Designing a minibinder against an archaeal TIGR04076 family protein

Target, a TIGR04076 family protein from Archaea: MTKLKITVIKTFSPEDVFGHEMKYPNGKVVTQCDHSGLSEGTEWVVENLAKPENFCGWAWHDLYKDMCILSFGGDHFWSEPGVTYTACSDGMRPVSFKLERLKET

Starting binder: GIIIKELKEEQKKLINFMEKIYNEAKKLGIKPKLNKEIDEDDTELEKKYKSIMRFLMSILMIIHSRIFFLEEFFPDL

Modelled complex:
Amino acid sequence: MTKLKITVIKTFSPEDVFGHEMKYPNGKVVTQCDHSGLSEGTEWVVENLAKPENFCGWAWHDLYKDMCILSFGGDHFWSEPGVTYTACSDGMRPVSFKLERLKET
Amino acid sequence: GIIIKELKEEQKKLINFMEKIYNEAKKLGIKPKLNKEIDEDDTELEKKYKSIMRFLMSILMIIHSRIFFLEEFFPDL
Repeated sequence: MTKLKITVIKTFSPEDVFGHEMKYPNGKVVTQCDHSGLSEGTEWVVENLAKPENFCGWAWHDLYKDMCILSFGGDHFWSEPGVTYTACSDGMRPVSFKLERLKET
Repeated sequence: GIIIKELKEEQKKLINFMEKIYNEAKKLGIKPKLNKEIDEDDTELEKKYKSIMRFLMSILMIIHSRIFFLEEFFPDL
């Protein structure tokens, strides 16, 4: 099975997205994503399309299509062969990712 | 629970099957690109590989989405 690397490129706060703070209905302030494992520069090597224990399930779901494409030899037409850039679907505090198909020597 | 576990087993079986197809394609010298556009330069075998893998990926996405939904909202199943 082809291995993949996932890299967190950048996390965004609501201030970055909206220019102001946002709150949940319960009054709590929405912050940058604080899920374990989604800090800028964090990397995972993914084998067999298996989710790492500390990877956000929502982000994993958002990335899964692109991971499948890369794992089975596909390329995205907007980026270099074996590479794509995408983000989780959280519209208030998104996290952007780089996905890479790792080469076998 | 047991329902989530069974779906994960089916997902694993499908991934393994797709891996066998991918490895066989590599042995035959296929260098497929799974883009959205029709590539006029594809051989007939490359077209078959693209067609089969796109179909299997759609099934894999369905299974994955069910696992994701159950784990988030009904984890005891």

All structures and binding outcomes here are computed, not measured.

Problem: Binder E19, in the first helix, rests against target M1 and hydrogen-bonds to its backbone. Characterise the effect of E19D.

Solution: Predicted binding improves, and this variant becomes the parent sequence. D19 keeps both interactions, while binder I15 and Y22 also reach M1 and Y22 leaves target G73. The shorter acid may let the helix settle closer to M1.

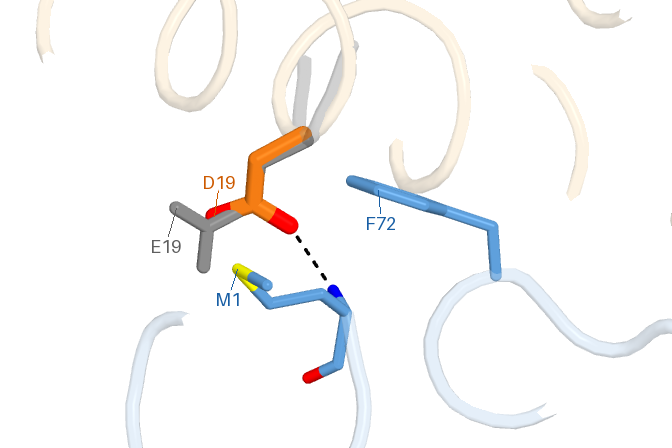
E19D near target M1 and F72, with the old side chain gray, the new one orange and target residues blue. These views use one predicted model apiece and draw its polar contacts as dashes; the text goes by what most predictions agree on, which may be fewer bonds.

Problem: Binder Y22, on the same helix, lies against target M1 and F72. What happens with Y22K?

Solution: Predicted binding decreases, so the parent stays. K22 retains F72, hydrogen-bonds to target T2 and the S71 backbone, and forms a salt bridge with E104. However, its M1 contact and binder D19's hydrogen bond disappear. Exposed polar bonds probably compensate poorly for the ring's packing.

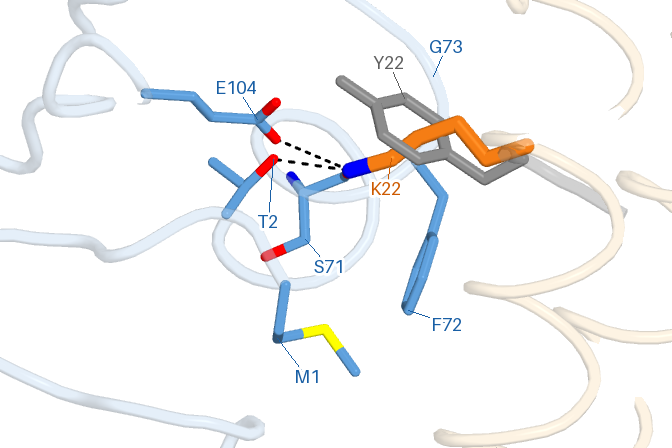
Y22K with target M1, T2, S71, F72 and E104.

Problem: Binder L34, in the loop between the helices, contacts target F72. Predict the outcome of L34N.

Solution: Complex formation is predicted to be about the same, and the parent is retained. N34 only grazes target D75, but binder M57 now meets F72, perhaps offsetting the loss.

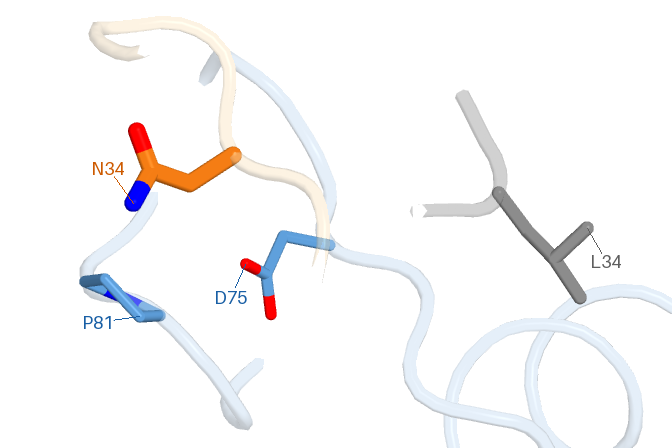
L34N near target D75 and P81, with the old binder laid onto the new pose.

Problem: Binder P32 skims target F72, G73 and G74, L34 contacts F72, and E72 packs against and hydrogen-bonds to target W58. Is P32E+L34R+E72Q a stronger or weaker binder?

Solution: A much weaker one, by prediction, and it is dropped. E32 has no lasting contact, R34 merely brushes target D75, and Q72 keeps the packing without the hydrogen bond. No single substitution can be blamed.

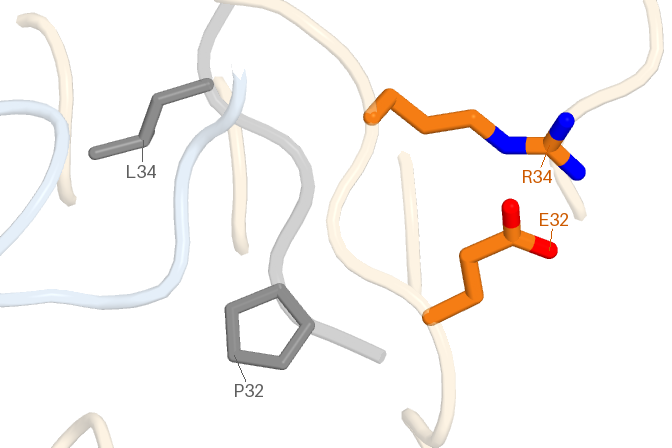
L34R and P32E, with the old binder laid onto the new pose and no target residue close enough to draw.

Problem: Binder M57, in the second helix, sits against target C68 and I69, while terminal L77 has no stable contact. Does M57F+L77V make the binder less effective?

Solution: No, it is predicted to be more effective, and both substitutions enter the parent sequence. F57 packs against target K65 and C68. Binder L34 gains C68, and K33 gains G73 and a salt bridge with D75. V77 stays clear of the target, so the ring is the likelier cause, though it is not tested alone.

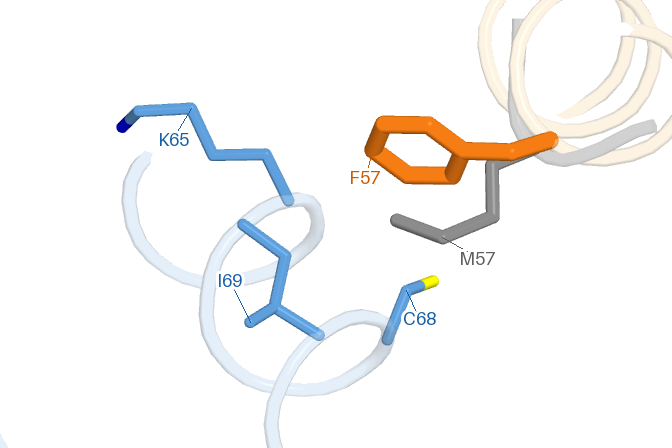
M57F with target K65, C68 and I69.

Problem: Binder loop residue K36 makes no consistent target contact. Characterise the effect of K36F.

Solution: Predicted binding suffers greatly, and the parent stands. F36 reaches target I69, but binder D19 loses its hydrogen bond, Y22 loses M1 and K33 loses G73. Fitting the ring into this loop may displace the binder.

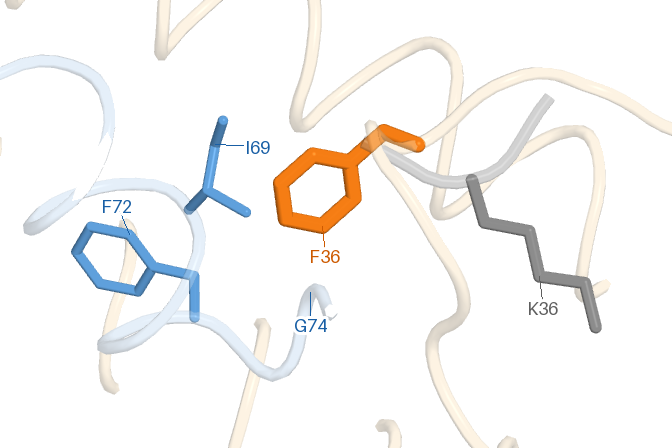
K36F with target I69, F72 and G74.

Problem: Binder Y22 still contacts target M1 and F72. What happens when Y22K is added to the parent containing F57?

Solution: Predicted binding decreases, and the variant is discarded. K22 keeps F72 and bonds to target T2 and the S71 backbone, but D19's hydrogen bond again disappears. The tyrosine seems to help seat the helix against M1.

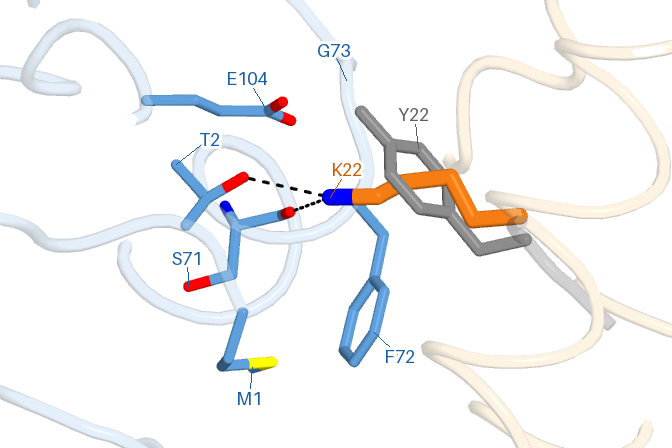
Y22K with target M1, T2, S71 and F72.

Problem: Binder Y22 touches target M1 and F72, and K36 has no regular partner. Predict the outcome of Y22K+K36F.

Solution: Complex formation is predicted to be strongly disfavoured, leaving the parent unchanged. Both new residues touch F72, and K22 pairs with target T2 and E104. Yet binder D19 loses its hydrogen bond and K33 loses G73 and D75. Neither substitution rescues the other.

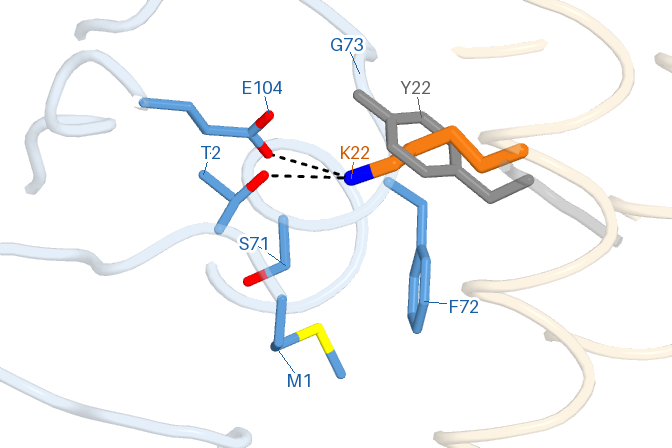
The Y22K site of this variant, with target M1, T2, F72 and E104.

Problem: Binder M61, in the second helix, lies against target Y64 and K65. Is M61T a stronger or weaker binder?

Solution: A weaker one, as modelled, so M61 remains. T61 holds neither contact, and binder H64 loses its hydrogen bond to target H61. Threonine is probably too short, and its branched side chain suits helices poorly.

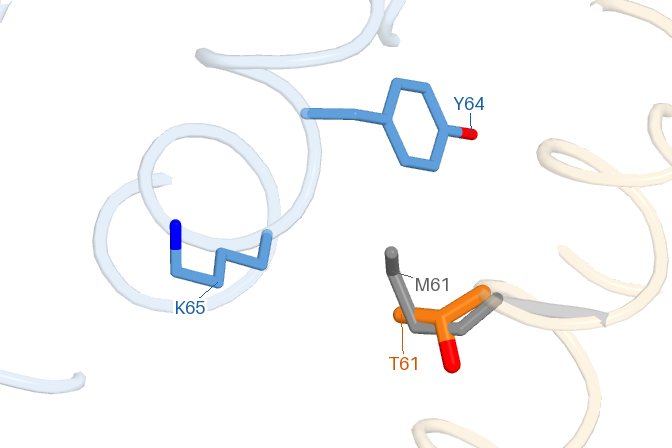
M61T with target Y64 and K65.

Problem: Binder Y22 contacts target M1 and F72, and K36 is unengaged. L34 now packs against target C68, I69 and F72, sharing a backbone hydrogen bond with F72. Does Y22K+L34N+K36F make the binder less effective?

Solution: Yes, it is predicted to be less effective and is set aside. N34 and binder N35 bond backbone to backbone with target D75, while F36 covers I69, F72 and G74. K22 meets T2, F72 and E104, but the bonds from D19 and K33 are lost. The known cost of Y22K may be masking a workable loop.

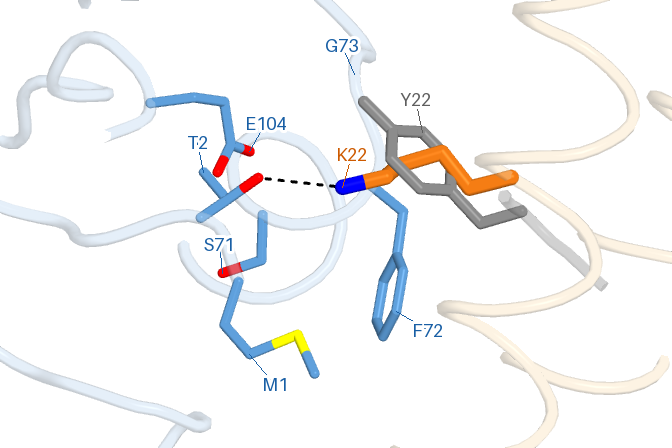
The Y22K site of the triple variant, with target M1, T2, F72 and E104.

Problem: Binder Y22 rests on target M1 and F72, while loop residue K31 has no persistent contact. Characterise the effect of Y22K+K31E.

Solution: Predicted binding suffers, and neither substitution is kept. E31 scarcely reaches target G73. K22 bonds to T2 and the S71 backbone, and D19 loses its hydrogen bond, so the charge reversal appears to offer no remedy.

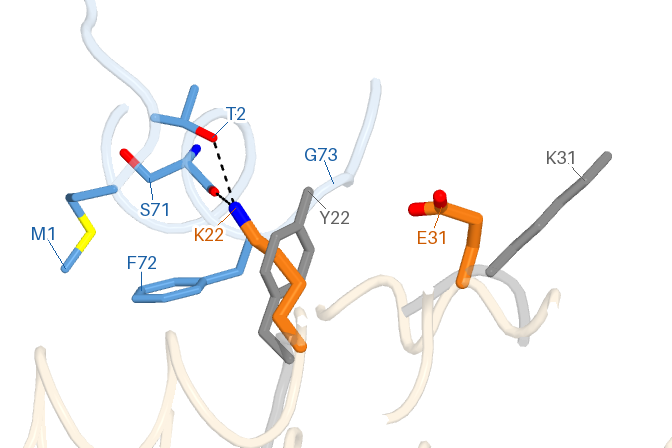
Y22K and K31E with target M1, T2, S71, F72 and G73.

Problem: In the first helix, binder Q11 hydrogen-bonds to target Y64 and M18 contacts F72. Loop residue L34 touches target C68, I69 and F72. What happens with Q11I+M18Y+L34Y?

Solution: Predicted binding falls sharply, and the parent stays. The variant cannot be placed reliably on the target, so contacts offer no explanation. Isoleucine cannot make Q11's side-chain hydrogen bond, and two tyrosines might crowd F72, but both ideas are conjecture.

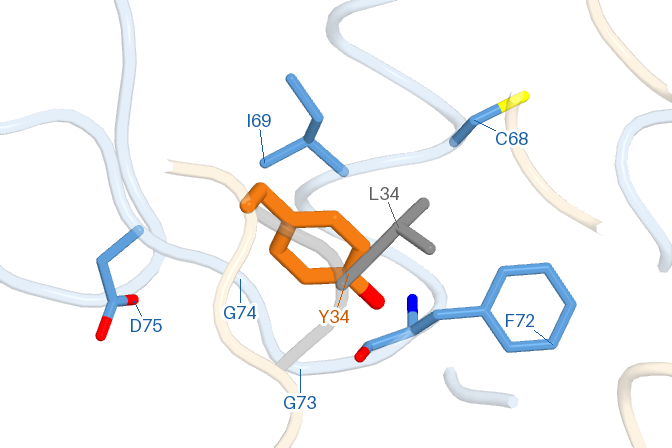
L34Y near target C68, I69 and F72, with the variant laid onto the earlier design's pose.

Problem: Binder F68, late in the second helix, packs against target G57, W58 and H61. Predict the outcome of F68T.

Solution: Complex formation is predicted to be strongly disfavoured, so F68 is retained. T68 reaches only H61, and binder F73 also loses W58. A broad ring probably fills the space beside the glycine and supports neighbouring packing.

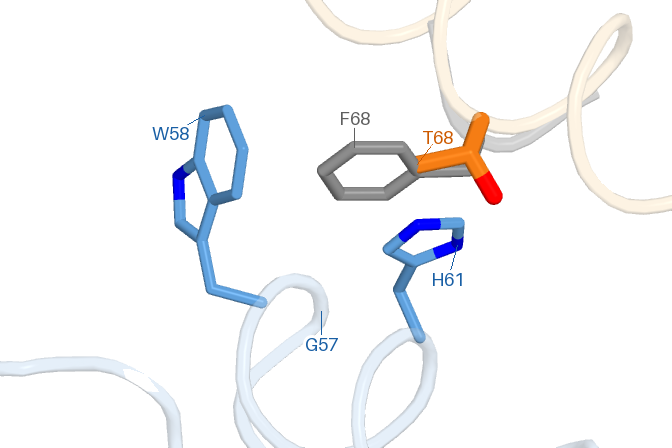
F68T with target G57, W58 and H61.

Problem: Binder I15, in the first helix, touches target M1 and L49. Is I15H a stronger or weaker binder?

Solution: A far weaker one, by prediction, and it is not kept. H15 adds target N48 and F72, but D19's hydrogen bond and Y22's contact with M1 vanish. A polar ring likely fits this greasy spot badly, despite touching more residues.

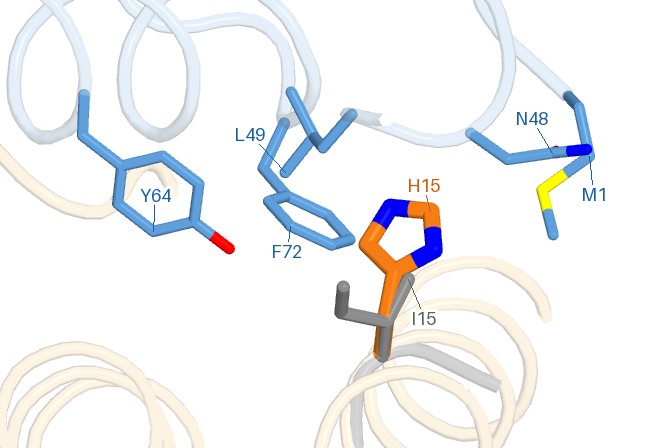
I15H with target M1, N48, L49 and F72.

Problem: Binder P32 grazes target F72, N35 contacts I69 and bonds to the D75 backbone, and F68 covers G57, W58 and H61. Does P32S+N35H+F68Q make the binder less effective?

Solution: Yes, much less effective in the prediction, so the parent stands. S32 and Q68 bond to the backbones of target G73 and G57 respectively, and H35 keeps D75 but loses I69. Both Q68 and binder F73 lack W58 contact. This echoes F68T, although the loop substitutions may contribute.

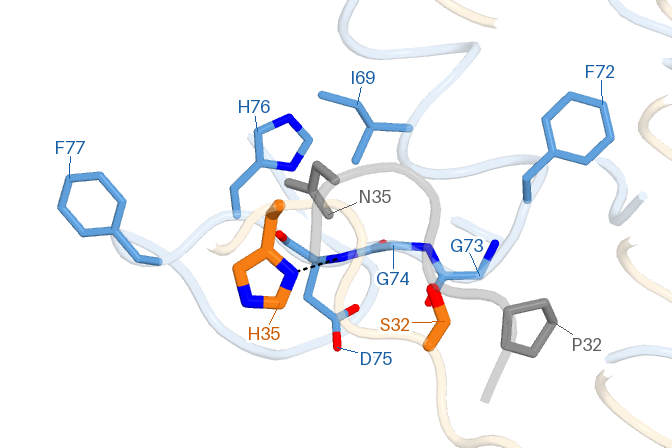
N35H and P32S with target I69, G73 and D75.

Problem: Binder L34 contacts target C68, I69 and F72, K36 has no settled contact, and M61 lies against Y64 and K65. Characterise the effect of L34N+K36F+M61L.

Solution: Predicted binding improves, and all three join the parent sequence. F36 packs against target I69, F72 and G74, N34 and N35 make backbone bonds with D75, and L61 preserves methionine's contacts. Binder P32 gains G73 and G74, while K33 loses G73 and its salt bridge. Since K36F alone fares badly, removing L34 may make room for the ring, though M61L's share is unresolved.

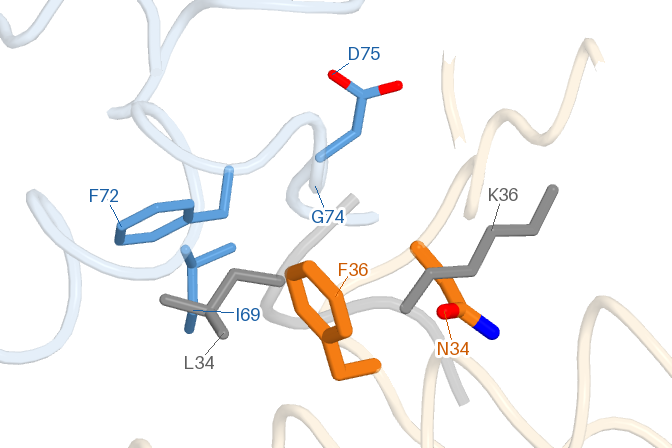
L34N and K36F with target I69, F72, G74 and D75, the old binder laid onto the new pose.

Problem: Binder L61 packs against target Y64 and K65. What happens with L61Q?

Solution: Predicted binding stays roughly level, and L61 is kept. Q61 retains only Y64, and binder E72 loses its hydrogen bond to W58, while the loop gains bonds to target D75 and F77. Alongside M61T, this suggests that reach matters more here than strict hydrophobicity.

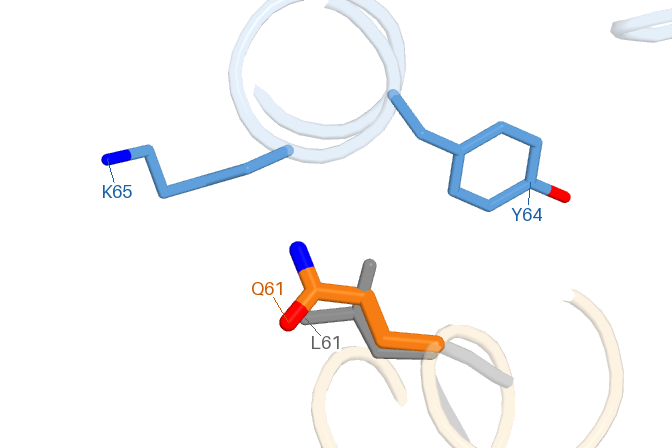
L61Q with target Y64 and K65.

Problem: Binder N34 shares a backbone hydrogen bond with target D75, and L60, in the second helix, contacts Y64. Predict the outcome of N34F+L60A.

Solution: Complex formation is predicted to be strongly disfavoured, and the parent is unchanged. F34 touches target I69 and bonds to the G74 and D75 backbones, while A60 hardly reaches Y64. Lost leucine packing or crowding beside F36 could be responsible.

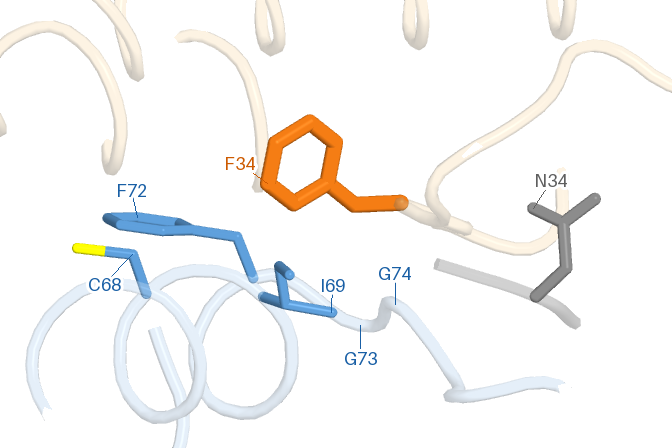
N34F near target C68, I69, F72 and G74, with the old binder laid onto the new pose.

The best design carries E19D+L34N+K36F+M57F+M61L+L77V and is predicted to bind far better than the start, with a confidently modelled interface.

Final binder: GIIIKELKEEQKKLINFMDKIYNEAKKLGIKPKNNFEIDEDDTELEKKYKSIMRFLFSILLIIHSRIFFLEEFFPDV

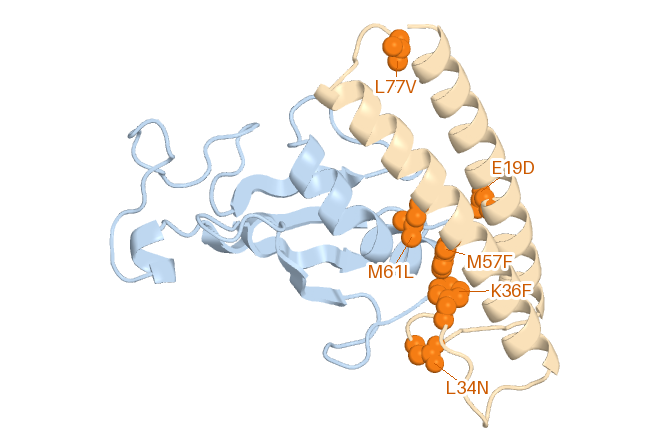
The final complex, with the target pale blue, the binder pale orange and side chains that differ from the start as orange spheres.

The predictions favour hydrophobic cover over target C68, I69 and F72, supplied by binder M18, Y22, F36, M53 and F57. They favour F36 in the company of N34 and L61, with the loop backbone paired to target D75. Near target M1, they prefer aliphatic I15, a short acid at 19 and tyrosine at 22. Target G57, W58 and H61 call for the ring of binder F68, with E72 and F73 also meeting W58. Target Y64 is met by binder Q11, L60, H64 and a side chain at 61 long enough to reach it.

The predictions argue against lysine at binder 22, histidine at 15, threonine at 61, polar replacements for F68, and adding F36 alone beside L34. Extra polar contacts generally fail to repay the loss of well-fitted packing.